Client: What surface of the target does this binder cover?

Consultant: A mostly helical face of an HTH araC/xylS-type domain-containing protein from Clostridium, with a hydrophobic patch bordered by charged side chains. The binder, a 63-residue minibinder with three helices, lays its first helix across the patch. Every structure and binding change here is a computed prediction, with no measurement behind it.

Client: These are the sequences.

Target: MELVKNSQDIETYSVDNYEKMLIIQSLKYIEEFYSTATLLELSEKLNQPDYKFSKFIKIHTKMTFKELLKEKKLSKAVELIKLTEYSIIEIIEFVGYENPTYFYKIFKKKFGMTPREYKMNRINNFRFT

Starting binder: MKRSPEDIEISALFFLFIFGEEELKAKLEKRFAETPEEREYARAVLEAARKIREEIRRERENR

Predicted structure:
């Protein structure tokens, strides 16, 4: 299933040094726990100081952990809209947002439309080649 | 800051698994755009991410 694809892909990636192992473990954590993830918990799991890991993420992505997590949650929300029959409210809860109004705001900012509009465009739009 | 081949791979892993395929190029170009050196880094990371995906796909097919 597409929802578990990244977990399987992360598991198949070959690791040849410690720093890459830390990255793979970070990606596994984010993939499995994005709805509740915190930098503190991740840093504890990796046995790294949180300030060092925070800097490491910023260097390689130019994003904070919070920004990275928001991007992950929005990407997962789109996958759920595309691949499931869950309602928008169920999807918001699943990806870890308690406030639907806030979710609609950040989703619209990223995609130029609300989650409901996105779902309707997917259903009505088959111009993709 | 000096960018190594390992830096390219690490960035590629983050972008590959955080963003979807259709977003990779746009997000890399947005985040690494300030200098010609950064734009070259973005191209290298995109190429690496696509290679990693191909390697993973090949490994799945060999199972």
């Amino acid at each position: 299933m597409e929802l578990v694809k990244n977990s399987q892909d992360i598991e198949t990636y070959s690791v040849d040094n410690y720093e890459k192992m830390l990255i793979i473990q970070s990606l596994k954590y984010i993939e499995e726990f994005y709805s509740t993830a915190t930098l503190l918990e991740l840093s504890e799991k990796l046995n790294q100081p949180d300030y060092k890991f925070s800097k490491f993420i910023k260097i390689h992505t130019k994003m904070t952990f919070k920004e990275l997590l928001k991007e992950k949650k929005l990407s997962k929300a789109v996958e759920l809209i595309k691949l499931t029959e869950y309602s928008i409210i169920e999807i918001i809860e699943f990806v870890g947002y308690e406030n639907p109004t806030y979710f609609y705001k950040i989703f619209k900012k990223k995609f130029g439309m609300t989650p409901r509009e996105y779902k309707m465009n997917r259903i009505n739009n088959f111009r993709f080649t | 800051m000096k960018r190594s081949p390992e830096d390219i791979e690490i960035s590629a892993l983050f972008f590959l698994f955080i963003f979807g395929e259709e977003e990779l190029k746009a997000k890399l170009e947005k985040r690494f755009a300030e200098t010609p050196e950064e734009r070259e880094y973005a191209r290298a990371v995109l190429e690496a991410a696509r290679k990693i995906r191909e390697e993973i796909r090949r490994e799945r097919e060999n199972r």

Each mutant is made from the best binder so far, the baseline, and compared with it. What does phenylalanine 32 to arginine do?

Consultant: Binder Phe32, in the loop after helix 2, rests against target Thr61 and Lys62. The mutant is predicted to bind far more weakly. The arginine finds no lasting partner, and binder Arg31 loses target Met63. Probably the ring's packing matters, and a positive charge suits the neighborhood of target Lys62 poorly.

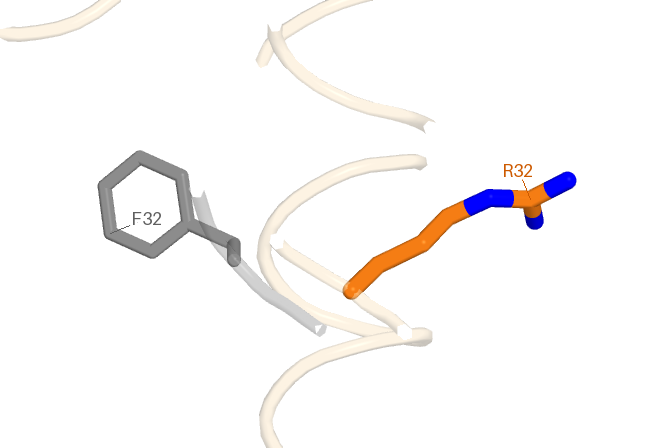
Phenylalanine 32 to arginine, with the old binder laid onto the new pose, the old side chain gray and the new orange; target residues, blue in close-ups, are too distant to appear. Here and below, any dashes link polar atoms that lie close in one sampled model; a bond that most other predictions lack is treated as absent in the text.

Client: And arginine 31 to tyrosine?

Consultant: Binder Arg31, on helix 2, lies against target Lys62 and Met63. Predicted binding is essentially unchanged, so the baseline stays. Tyrosine touches the same residues, suggesting that its ring can stand in for arginine's long hydrocarbon stem.

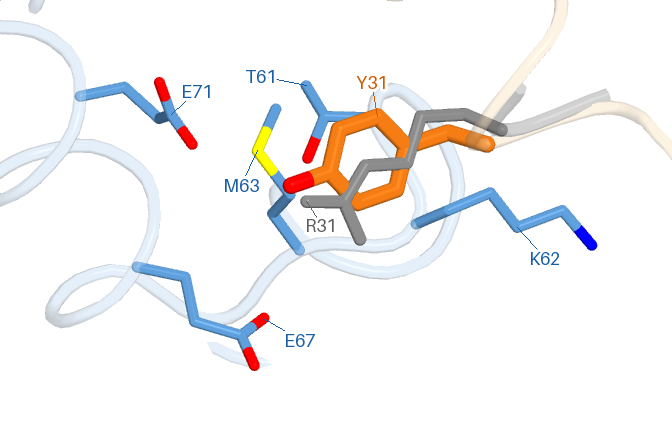
Arginine 31 to tyrosine, with target Lys62, Met63 and Glu71 among the residues drawn.

Client: What about aspartate 7 to glutamate?

Consultant: Binder Asp7, on helix 1, sits against target His60. The calculation disfavors the mutation. Glutamate still reaches that histidine, but binder Arg3 loses its hydrogen bond to the backbone of target Ile59, and binder Phe32 loses target Thr61. The charge is the same, so the extra length may disturb the fit.

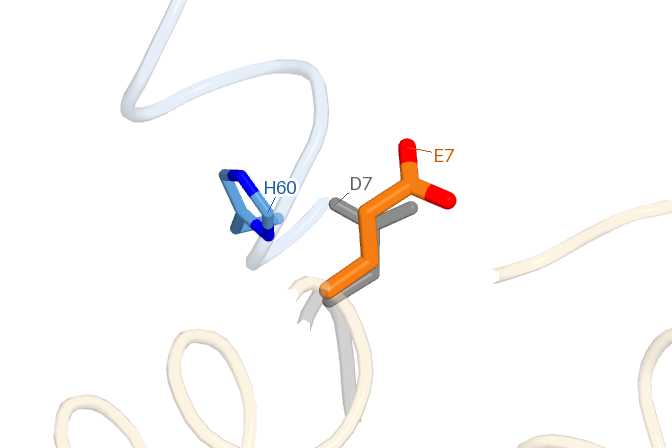
Aspartate 7 to glutamate, beside target His60.

Client: Suppose we combine glutamate 9 to aspartate, glutamate 23 to methionine, glutamate 38 to tryptophan and isoleucine 56 to threonine?

Consultant: Those glutamates form salt bridges with target Lys20, Lys110 and Lys62, respectively. Binder Glu9 also hydrogen-bonds to target Tyr13, and binder Ile56 touches target Asp9. The combination is predicted to impair binding severely. The binder adopts a different pose, with positions 9, 23 and 38 disengaged and its Thr56 against target Lys28. Losing the charge pairs plausibly unseats it, though no mutation can be blamed individually.

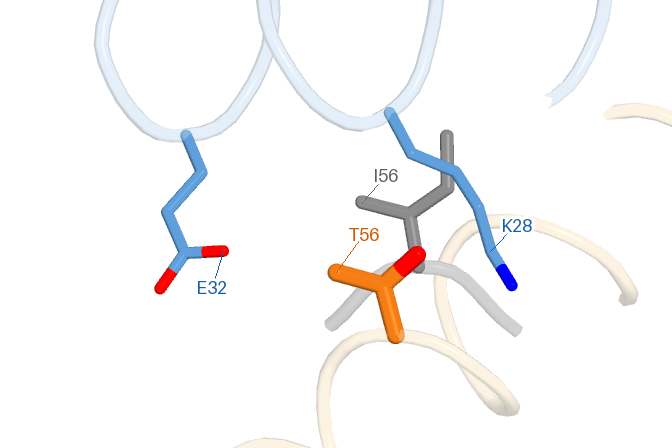
Isoleucine 56 to threonine near target Lys28 and Glu32, with the old binder laid onto the new pose.

Client: How does serine 11 to leucine fare?

Consultant: Binder Ser11, on helix 1, hydrogen-bonds to the backbone of target His60. Leucine is strongly disfavored by the calculation. No reliable bound arrangement emerges, so its contacts are unknown. Its side chain cannot make that bond and is probably too bulky so near the target's main chain.

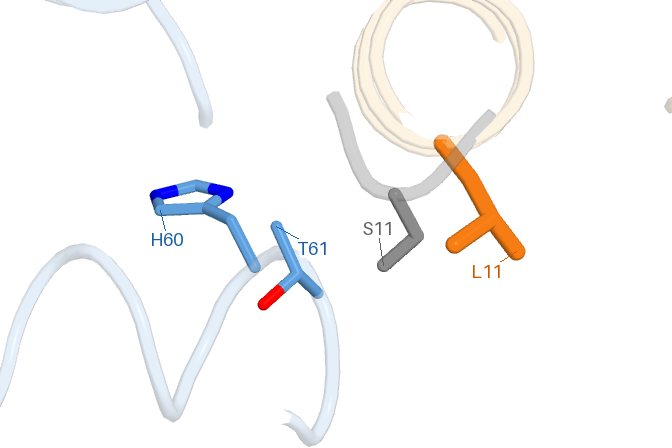
Serine 11 to leucine, with target His60 and Thr61.

Client: What of phenylalanine 15 to tyrosine, glycine 20 to asparagine, arginine 31 to tyrosine and alanine 48 to leucine?

Consultant: Binder Phe15, on helix 1, contacts target Thr61 and Met63, and binder Arg31 contacts target Lys62 and Met63. The binder's loop residue Gly20 and helix 3 residue Ala48 have no steady partners. This mutant is predicted to bind more tightly and becomes the baseline.

Both tyrosines preserve the old packing, and binder Tyr15 adds a hydrogen bond to the backbone of target Thr61. Binder Asn20 meets target Ser75 and bonds to its backbone, while the leucine stays off the target. The added hydrogen bonds are a plausible explanation, especially as the position 31 mutation is neutral alone, but their contributions are not isolated.

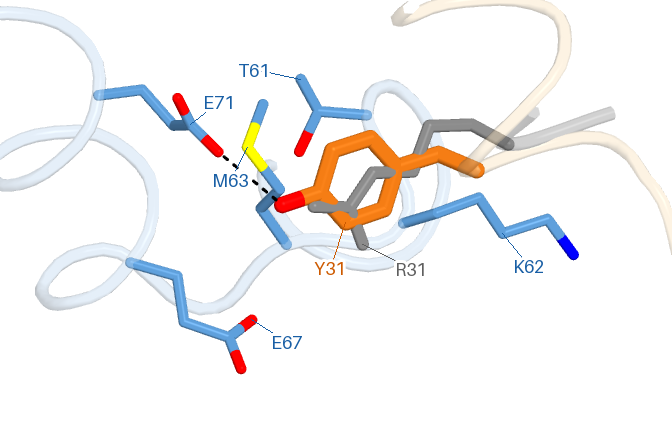
Arginine 31 to tyrosine in the combined mutant, near target Lys62, Met63 and Glu71.

Client: From there, tyrosine 15 to serine?

Consultant: That tyrosine covers target Thr61 and Met63 and bonds to the threonine's backbone. Much weaker binding is predicted, with no trustworthy placement of the binder. Serine keeps a hydroxyl, but is presumably too short to deliver it or to replace the ring's packing.

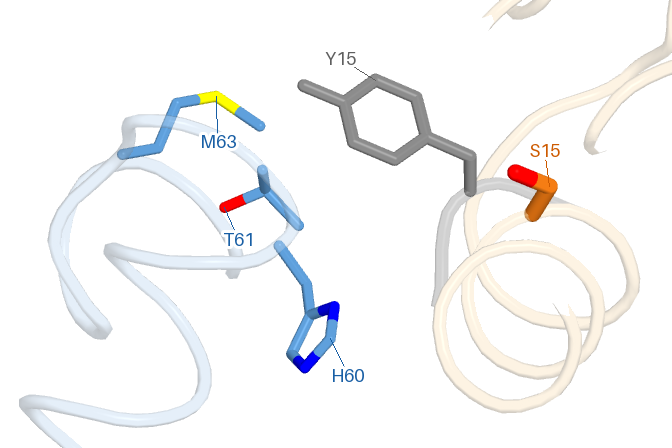
Tyrosine 15 to serine, with target His60, Thr61 and Met63.

Client: And arginine 63 to threonine?

Consultant: Arg63 ends the binder and only grazes target Gln8 and Thr12. The calculation has no real preference, and the mutation is not kept. Threonine makes no persistent contact. This end of the chain probably contributes little with either residue.

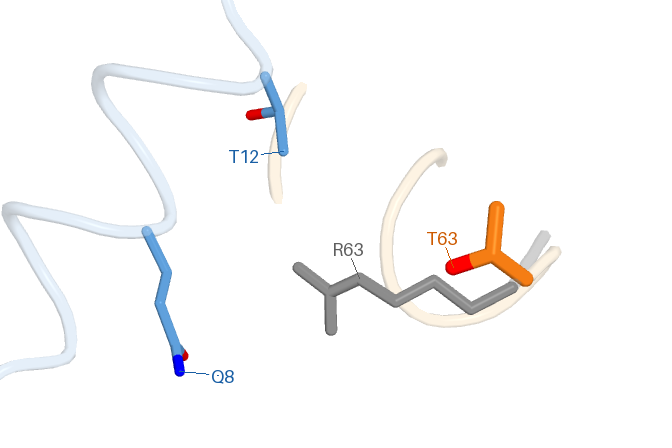
Arginine 63 to threonine, near target Gln8 and Thr12.

Client: What happens with glutamate 9 to aspartate, leucine 13 to isoleucine, phenylalanine 17 to tyrosine and arginine 60 to glutamate?

Consultant: Binder Glu9 engages target Tyr13 and Lys20, and binder Leu13 contacts target Tyr13, Ile23 and Ile24. Binder Phe17 lies against target Lys5, Asp9, Ile10 and Leu27, its backbone bonding to target Lys72. Binder Arg60 pairs with target Asp9. The calculation heavily disfavors this mutant and cannot place it with confidence. Altered shapes along helix 1 may spoil the fit, or the reversed charge may repel target Asp9; these causes cannot be separated here.

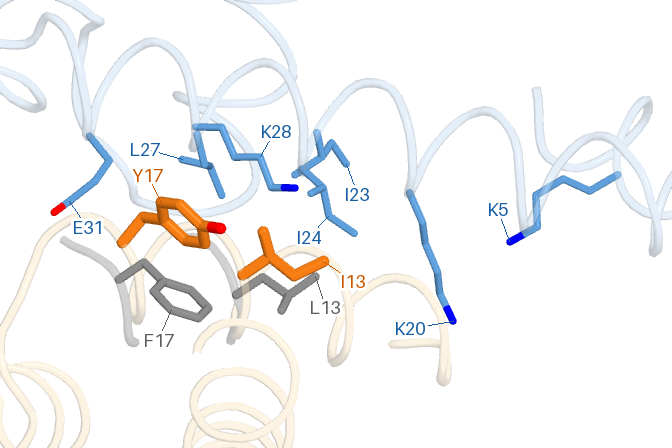
Phenylalanine 17 to tyrosine and leucine 13 to isoleucine, with target residues including Ile23, Ile24 and Leu27.

Client: What does lysine 27 to alanine do?

Consultant: Binder Lys27, on helix 2, forms a salt bridge with target Glu71 but also sits near the like charge of target Lys110. The mutation is predicted to improve binding and joins the baseline. Alanine itself stays clear of the target. Binder Lys30 now pairs with target Glu71, binder Tyr31 leans on that same glutamate, and binder Glu23 settles against target Ser75. The likely benefit is that a repulsion disappears while a neighbor takes over the salt bridge.

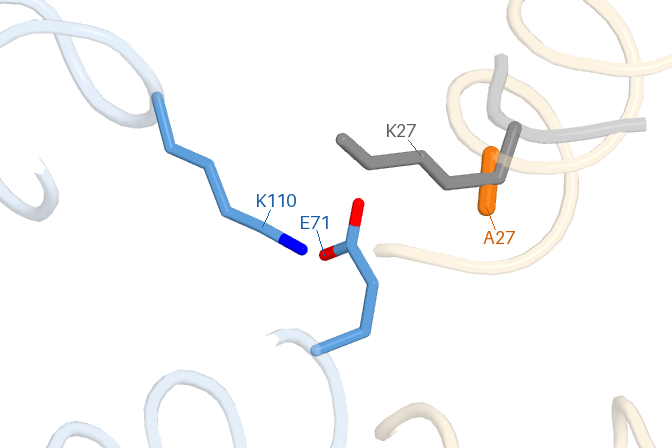
Lysine 27 to alanine, with target Glu71 and Lys110.

Client: How about aspartate 7 to serine, isoleucine 18 to lysine, glutamate 59 to leucine and arginine 60 to lysine?

Consultant: Binder Asp7 touches target His60, and binder Ile18 nestles among target Leu68, Glu71 and Lys72. On the binder's helix 3, Glu59 has no regular partner and Arg60 pairs with target Asp9. This mutant is predicted to bind much more weakly, and its pose is uncertain. A charged lysine in the isoleucine's packed site is a reasonable suspect, although the other mutations may contribute.

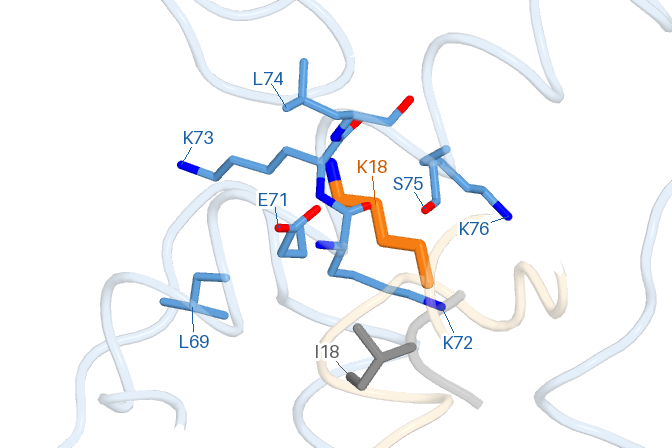
Isoleucine 18 to lysine near target Glu71, Lys72 and Ser75, with the mutant laid onto the earlier design's pose.

Client: And alanine 33 to proline?

Consultant: Binder Ala33 sits in the loop between helices 2 and 3, without steady target contact. Computed binding stays about level, so alanine remains. Proline also makes no contact, and the salt bridge from binder Glu38 to target Lys62 disappears, suggesting that this pair is dispensable.

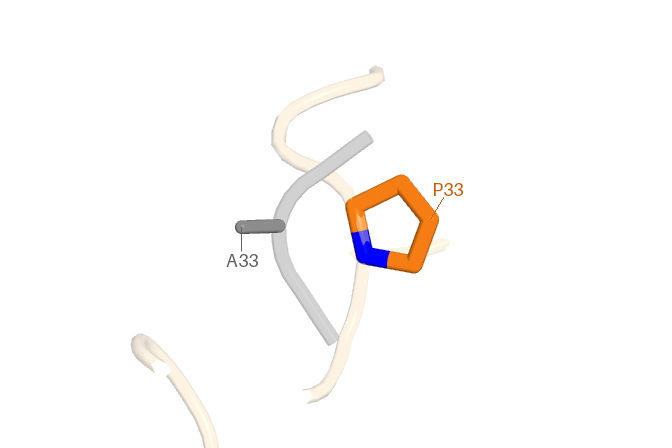
Alanine 33 to proline, with no target residue near enough to draw.

Client: What about glutamate 6 to tyrosine, glutamate 9 to valine, leucine 13 to methionine and phenylalanine 17 to aspartate?

Consultant: All lie on helix 1. Binder Glu6 hydrogen-bonds to target Asn17, near the like charge of target Glu19. Binder Glu9 holds target Tyr13 and Lys20, binder Leu13 touches target Tyr13 and Ile23, and binder Phe17 covers target Asn6, Asp9, Ile10 and Leu27. The set is predicted to impair binding greatly, leaving no dependable pose. Valine cannot form a salt bridge, and aspartate brings charge to a partly hydrophobic site near target Asp9. Either could matter.

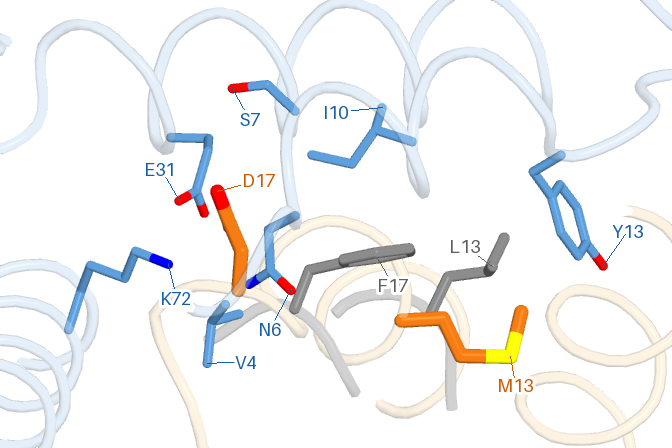
Phenylalanine 17 to aspartate and leucine 13 to methionine near target Asn6, Ile10 and Tyr13, with the mutant laid onto the earlier design's pose.

Client: How does phenylalanine 14 to tyrosine fare?

Consultant: Binder Phe14, on helix 1, sits among target Ile23, Leu27, Phe56, Thr61 and Leu68. The calculation strongly disfavors tyrosine and yields no convincing complex. Only a hydroxyl is added, so this largely nonpolar pocket probably lacks either room or a hydrogen-bonding partner for it.

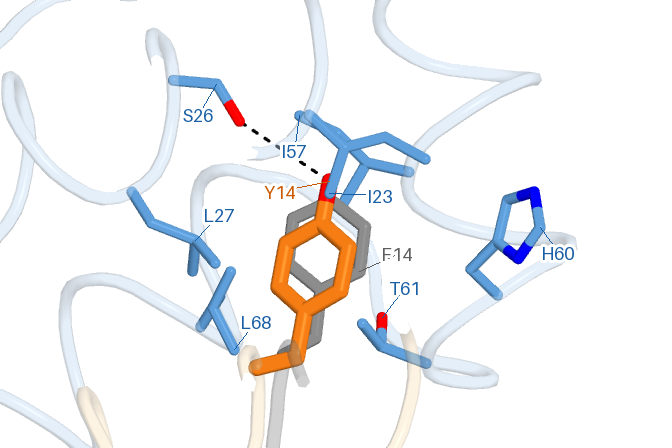
Phenylalanine 14 to tyrosine, with target residues including Ile23, Leu27, Thr61 and Leu68.

Client: Suppose we take arginine 3 to alanine, tyrosine 15 to histidine, phenylalanine 17 to leucine and isoleucine 56 to methionine?

Consultant: Binder Arg3 lies near the like charge of target Lys62, and binder Tyr15 engages target Thr61 and Met63. Binder Phe17 covers the site around target Ile10 and Leu27, and binder Ile56 touches target Asp9. The prediction is far weaker binding, with a shifted pose. The histidine retains only packing against target Thr61, the leucine meets target Leu27, Ile30 and Glu31, and the alanine and methionine are disengaged. Binder Glu9 and Leu13 also lose target Tyr13. Smaller side chains on helix 1 may let it slide, but no single cause is established.

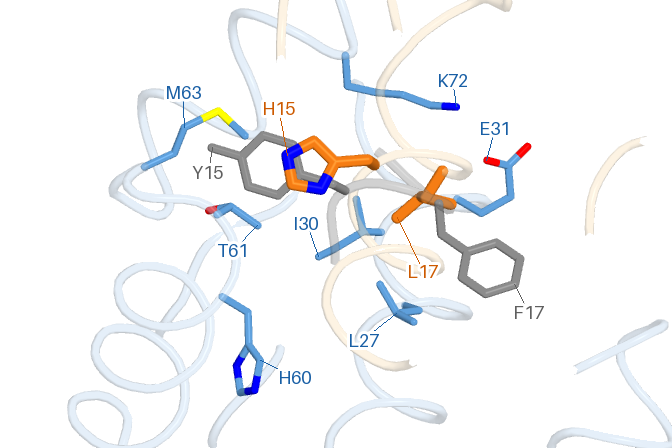
Phenylalanine 17 to leucine and tyrosine 15 to histidine, with target residues including Leu27, Ile30 and Thr61.

Client: And tyrosine 15 to phenylalanine, phenylalanine 17 to histidine, tyrosine 31 to arginine and arginine 60 to glutamate?

Consultant: Binder Tyr15 and Phe17 have the contacts just described. Binder Tyr31 touches target Lys62 and Met63 and hydrogen-bonds to target Glu71, while binder Arg60 pairs with target Asp9. Predicted binding is about the same, and the baseline stands.

Binder Phe15 touches target Thr61, and binder His17 keeps target Leu27 and the backbone bond to target Lys72. Binder Arg31 replaces binder Lys30 in the salt bridge to target Glu71, and the new glutamate has no partner. The contacts do not fully explain why these losses cost so little, though keeping rings at 15 and 17 may help.

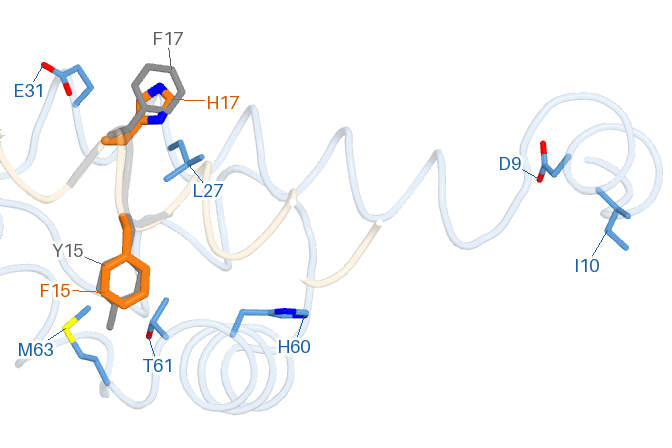
Phenylalanine 17 to histidine and tyrosine 15 to phenylalanine, with target residues including Ile10, Leu27 and Thr61.

Client: Which design is best overall?

Consultant: The one carrying phenylalanine 15 to tyrosine, glycine 20 to asparagine, lysine 27 to alanine, arginine 31 to tyrosine and alanine 48 to leucine. It is predicted to bind far more tightly than the starting binder, with a confidently modelled interface.

Its sequence is: MKRSPEDIEISALFYLFIFNEEELKAALEKYFAETPEEREYARAVLELARKIREEIRRERENR

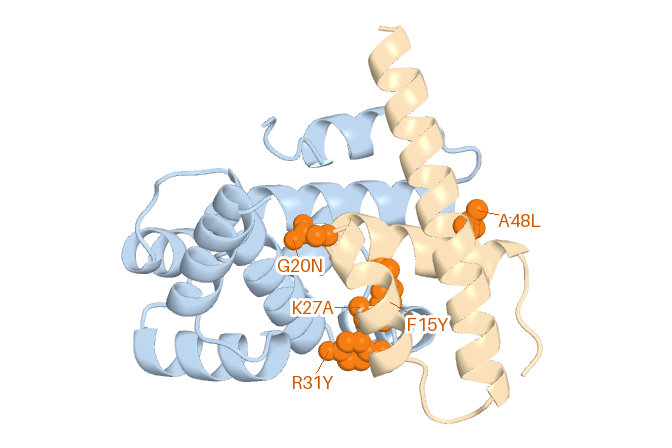
The whole final complex, with the target pale blue, the binder pale orange and side chains that differ from the start as orange spheres.

Client: So what does this target want from a binder?

Consultant: The predictions favor a hydrophobic face on helix 1, with binder Ile10, Leu13, Phe14 and Ile18 covering the patch around target Ile23, Leu27, Phe56 and Leu68. In the binder, they prefer phenylalanine over tyrosine at 14, a small hydrogen-bonding serine at 11, aspartate over glutamate at 7, tyrosine or phenylalanine at 15, and phenylalanine at 32. Position 17 carries phenylalanine, with histidine tolerated in one combination.

Around the rim, the favored design bonds to the backbone of target Thr61 and Ser75 through its Tyr15 and Asn20. Its Glu9 and Glu23 meet target Lys20 and Lys110, and its Lys30 serves target Glu71 while position 27 stays small and uncharged. Binder positions 31, 33 and 63 tolerate the substitutions tried.

The calculations argue against bulk at binder position 11, a hydroxyl at 14, losing the ring at 15 or 32, and lysine beside target Lys110. Less certainly, since the evidence comes from combined mutations, they also discourage replacing binder Glu9 or putting charge at 17 or 18.